Q: The target is a thioesterase domain-containing protein.

Target sequence: MRVAPYFIEEYVRWSDVDFAGIIFYGSYVRFFEIAETELFRACGLAYAQVFDRYDVFLPRKAVHSEFYSPARLDDRLRVATYVGRIGTTSLTLNFDVFRGTGQALTAAGWMVLVCVDRKQLRPRPLPAALIEALAPHTLSLEAARAQLGAALPAP

Starting minibinder: RRYRVESVTVLAHKVEDDEGYVLFRAVVDGATYTVNAPVRRDGDRWRAVELNVIDGDDPDVVAALQPPYDGDPDAADVRVR

All the structures and outcomes here are computed predictions, not laboratory measurements.

The first step makes the binder mutations Y21→F, L23→I and I54→V. What happens?

A: Y21 starts against the target's M1, V3, A135 and P136, L23 against its A135, and I54 against its R85, T138 and L139. Predicted binding is weaker, and the variant has no reliable placement. Losing the tyrosine hydroxyl may matter, but the three effects cannot be separated.

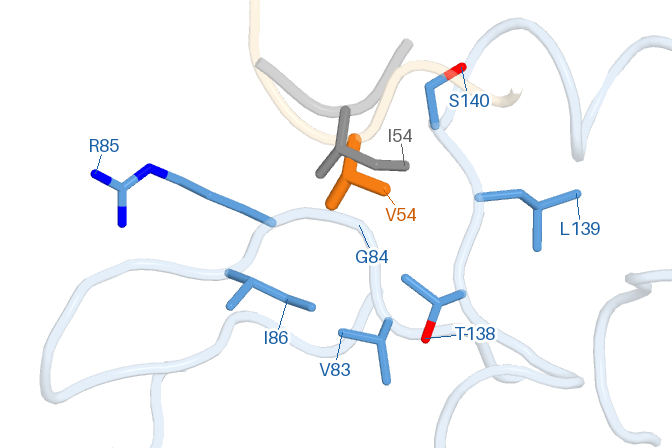
I54→V near target R85, I86, T138 and L139, with the old side chain gray, the new one orange and target residues blue. These views use one predicted model apiece and draw its polar contacts as dashes; the text follows the consensus of the predictions, so the two can differ.

Q: Back on the starting design, what if I54→V comes with D70→E and D77→R?

A: Of these, only I54 has steady target contacts. Computed binding goes up, making this the best design so far. V54 keeps the target's R85, T138 and L139, adds its G84, and forms a backbone-to-backbone hydrogen bond with its I86. Valine is one carbon smaller and may let the two strands draw closer, though the other mutations could contribute.

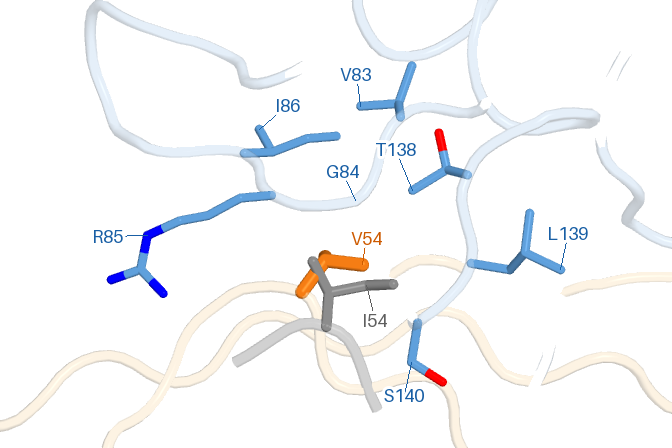
I54→V beside target G84, R85, I86, T138 and L139.

Q: With those three carried forward, what about E16→D and Y21→L?

A: E16 grazes target M1, while Y21 lies against target M1, V3, A135 and P136. The variant is expected to be a much weaker binder. Its position is uncertain, but leucine plausibly cannot cover this nonpolar patch as a broad aromatic ring does.

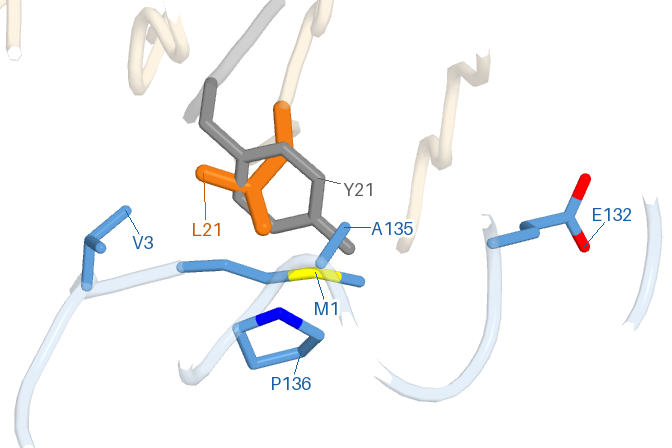
Y21→L with target M1, V3, A135 and P136.

Q: How do L11→D and E19→F fare?

A: L11 rests on target I131, and E19 lies against target M1, hydrogen bonding to its backbone. The pair is predicted to diminish binding sharply, leaving no dependable pose. Aspartate would put a charge against a hydrophobic side chain, and phenylalanine's ring cannot make glutamate's hydrogen bond, so either could be responsible.

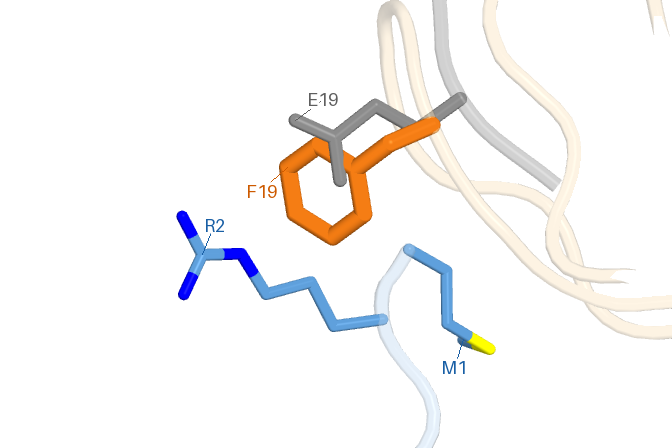
E19→F overlaid on the earlier pose, near target M1 and R2.

Q: And K14→M, L23→F and D55→E?

A: K14 leans on target M1, L23 brushes target I131 and A135, and D55 forms a salt bridge with target R85. Computed binding goes down steeply, and the new contacts are uncertain. The bulkier ring might crowd the target helix, or the longer acid might misalign the salt bridge.

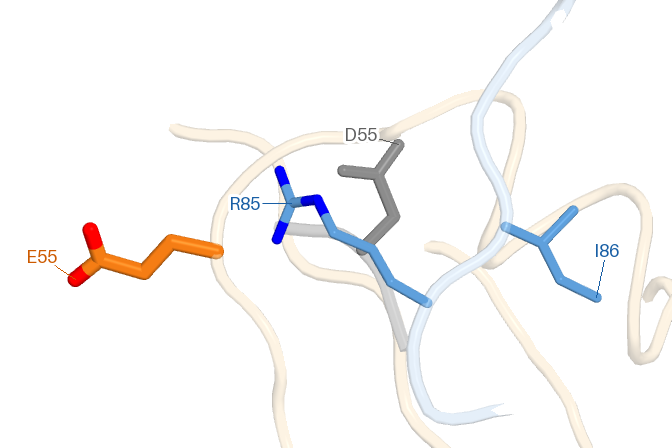
D55→E superimposed on the earlier pose, beside target R85 and I86.

Q: What comes of E16→K, V54→I and Q66→M?

A: E16 skims target M1, and Q66 has no steady contact. V54 sits against the target's G84, R85, T138 and L139, with the backbone bond to its I86. Predicted binding is far weaker. I54 touches target I86 but loses that bond and the contact with target G84, while binder E19 gains a salt bridge with target R2. This fits the idea that isoleucine holds the strands apart, although it is not tested alone.

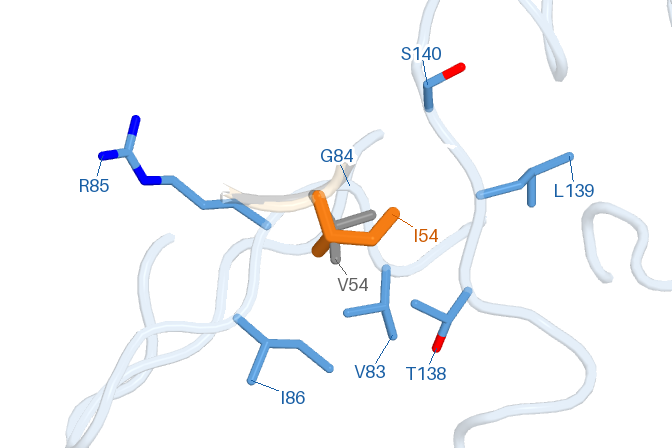
V54→I among target G84, R85, I86, T138 and L139.

Q: What do E19→D, Y21→F and N36→D do?

A: E19 hydrogen bonds to the backbone of target M1, and N36 to that of target A135 and T138. Y21 covers the patch around target V3 and P136. These conservative-looking mutations are predicted to diminish binding greatly, and no clear pose emerges. One possible cause is that aspartate, unlike asparagine, cannot donate hydrogen bonds to backbone carbonyls.

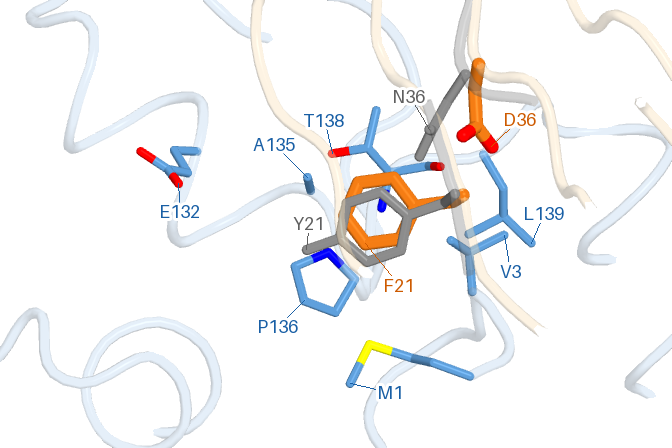
Y21→F and N36→D laid onto the earlier pose, with target V3, A135, P136 and T138.

Q: How about V49→T and A75→I?

A: Neither V49, in a loop, nor A75, in a strand, touches the target steadily. Predicted binding is essentially unchanged, so the pair is not kept. The new residues make no steady contact either, which may be why they matter so little.

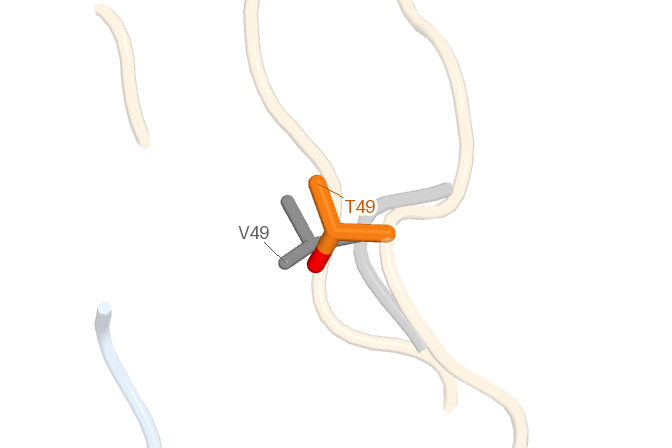
V49→T, with no target residue near enough to draw.

Q: What follows from L11→Y, E50→K and V53→A?

A: L11 meets target I131. E50 lightly touches the target's V3, A143 and Q147, and V53 its G84 and S140. This design is expected to be a far weaker binder, with no trustworthy placement. Tyrosine may be too large at position 11, though the charge reversal or the smaller side chain next to binder V54 could also hurt.

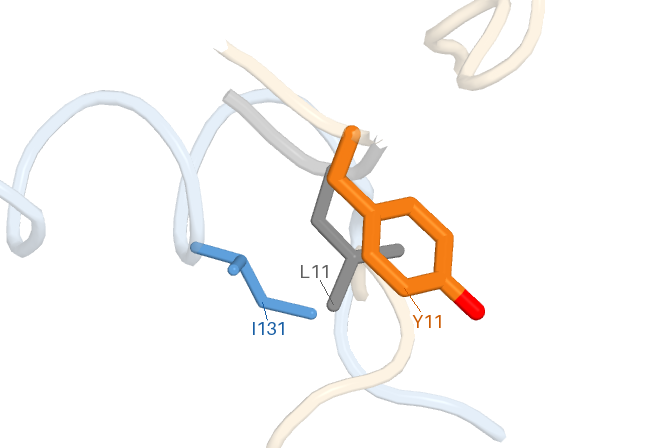
L11→Y overlaid on the earlier pose, next to target I131.

Q: And N36→R, V53→I and V54→A?

A: N36 bonds to the backbone of target A135 and T138, V53 grazes target G84 and S140, and V54 nestles by target R85 and L139 while pairing with target I86. Computed binding goes down a long way, and the pose is unresolved. Arginine is probably too long to reproduce asparagine's bonds, and alanine may leave valine's space underfilled.

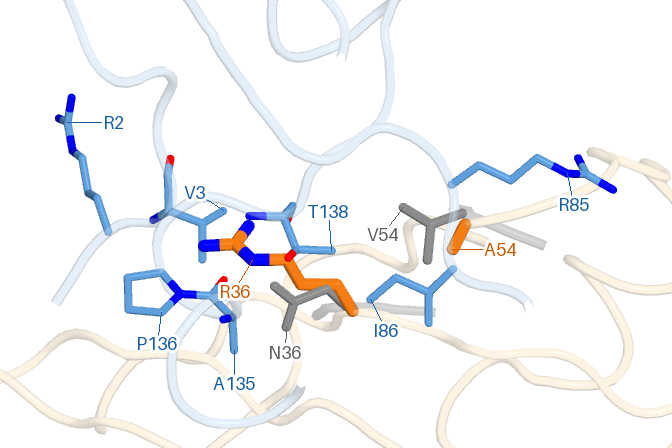
V54→A and N36→R placed on the earlier pose, with target R85, I86, A135 and T138.

Q: What happens with P67→Y, P68→R and G71→V?

A: All three lie in one binder strand, without steady target contact. Predicted binding is stronger, and this becomes the best design so far. The replacements also lack steady contacts, so these offer no explanation. Proline and glycine generally suit strands poorly, and replacing them may firm up the binder's sheet.

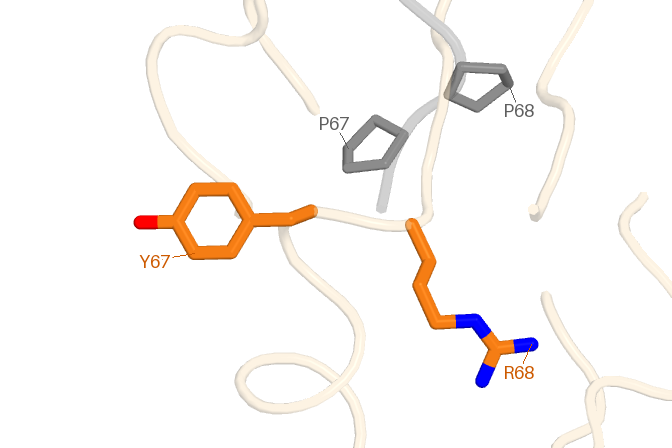
P67→Y and P68→R, with the old binder laid onto the new pose and no target residue close enough to show.

Q: Building on that, what about A26→V and A63→P?

A: A26 is in a strand and A63 in a helix, neither in lasting contact with the target. Together the mutations are predicted to boost binding, and both are carried forward. Neither gains a steady contact. Valine's preference for strands might help, but the cause is unclear.

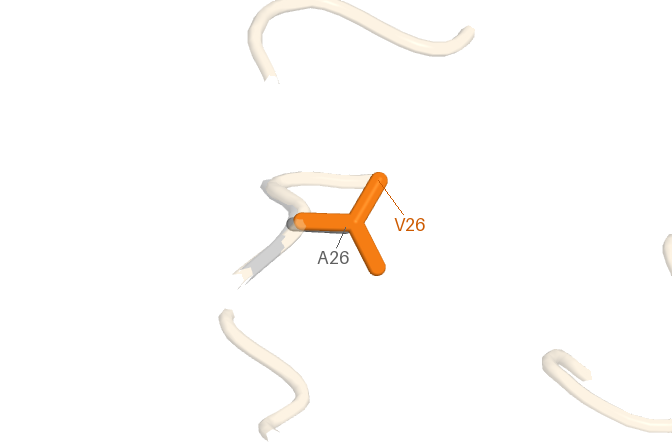
A26→V, with no target residue within drawing range.

Q: How does a step with Y21→K, T34→I and V54→I turn out?

A: Y21 now lies against the target's R2, V3, A135 and P136, and T34 brushes its I86. V54 meets target G84, T138 and L139 and retains its backbone bond. Predicted binding is much weaker, with no reliable pose. Lysine would replace the ring with a positive charge near target R2, and isoleucine may again hinder strand pairing.

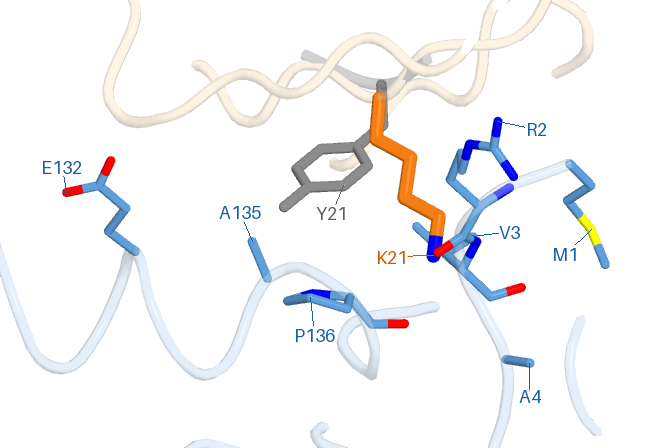
Y21→K superimposed on the earlier pose, near target R2, V3, A135 and P136.

Q: What about E16→D, V26→E and V71→P?

A: In the best design so far, E16 rests against target R2 and forms a salt bridge with it, while neither valine has steady target contact. Computed binding goes down markedly, and the binder cannot be placed with confidence. The shorter acid may reach the target less well, or glutamate and proline may unsettle the binder's strands.

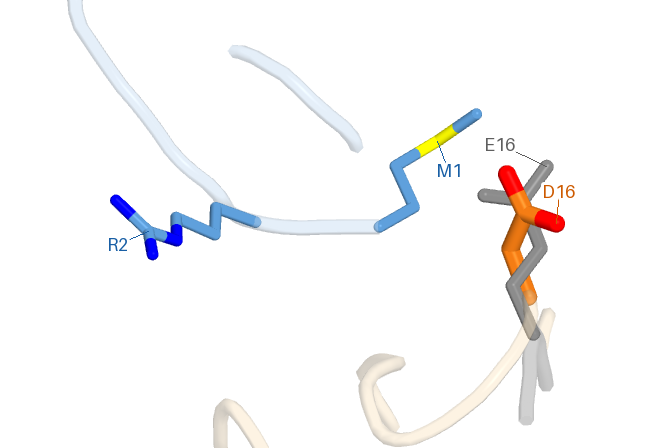
E16→D beside target M1 and R2.

Q: And V39→L, Q66→T and A75→I?

A: These strand residues have no regular contact with the target. The result is expected to be a stronger binder, and all three mutations are kept. They add no steady contacts of their own, so the effect is presumably indirect. A75→I also appears in the neutral step with V49→T, hinting that the other two mutations or the changed background matter.

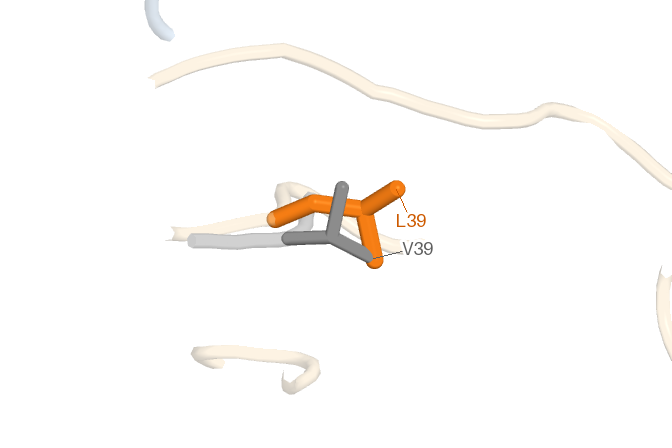
V39→L, with no target residue close enough to appear.

Q: From there, what do N36→H and V54→F do?

A: N36 holds the backbone of target A135 and T138. V54 fits against the target's G84, R85, T138 and L139 and bonds to its I86. The pair is predicted to diminish binding severely. No dependable contacts emerge, but both rings may be too bulky where the chains approach so closely.

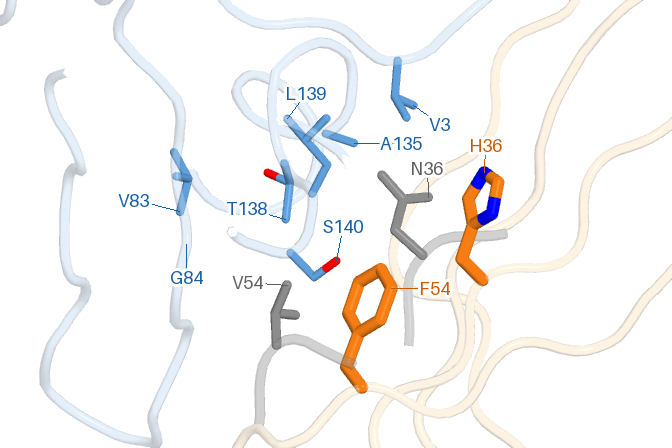
V54→F and N36→H overlaid on the earlier pose, with target G84, A135, T138 and L139.

Q: What comes of N36→F, N52→H and V54→I?

A: N36 and V54 have those same contacts. N52 lies against target L139 and S140, hydrogen bonding to the serine's backbone and side chain. Predicted binding is far weaker, and the pose is uncertain. Each mutation could disturb hydrogen bonding, so none can be singled out.

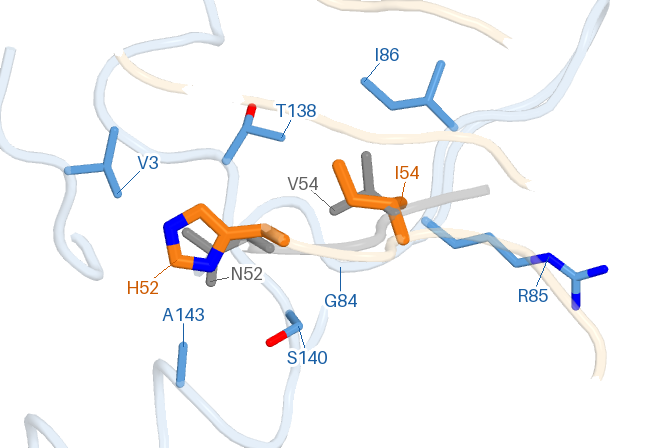
V54→I and N52→H near target G84, R85, I86, T138 and S140.

Q: Which design is best overall?

A: It carries A26→V, V39→L, I54→V, A63→P, Q66→T, P67→Y, P68→R, D70→E, G71→V, A75→I and D77→R. It is expected to be a much stronger binder than the start, and its interface is confidently predicted.

Its sequence is: RRYRVESVTVLAHKVEDDEGYVLFRVVVDGATYTVNAPLRRDGDRWRAVELNVVDGDDPDVVPALTYRYEVDPDIARVRVR

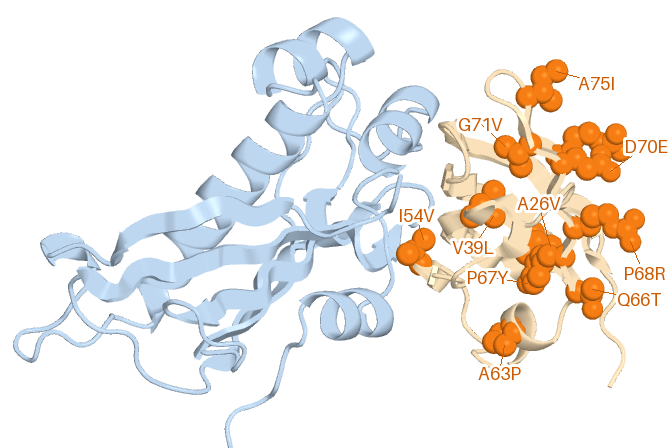
The whole final complex, with the target pale blue, the binder pale orange and side chains that differ from the start as orange spheres.

Q: What does this target want from a binder?

A: The predictions favor nonpolar packing combined with hydrogen bonds to the target's backbone. At binder position 54 they favor valine, which fits against target G84, R85, T138 and L139 while pairing with target I86. They also favor tyrosine at 21, over target M1, V3, A135 and P136, and the small amide of asparagine at 36, bonding to target A135 and T138, and at 52, bonding to target S140.

Around these, the binder's hydrophobic L11 meets target I131, its small A12 meets target E132, and its long K14 and E19 reach target M1. Binder P38 and D55 rest on target V3 and I86, respectively.

The predictions disfavor replacing binder Y21 or N36, going larger or smaller than valine at 54, and putting an acid or a large ring at 11, though every step combines mutations and these preferences are inferred. Once V54 is in place, they favor preserving the interface and changing positions outside it, for instance by replacing proline and glycine in strands.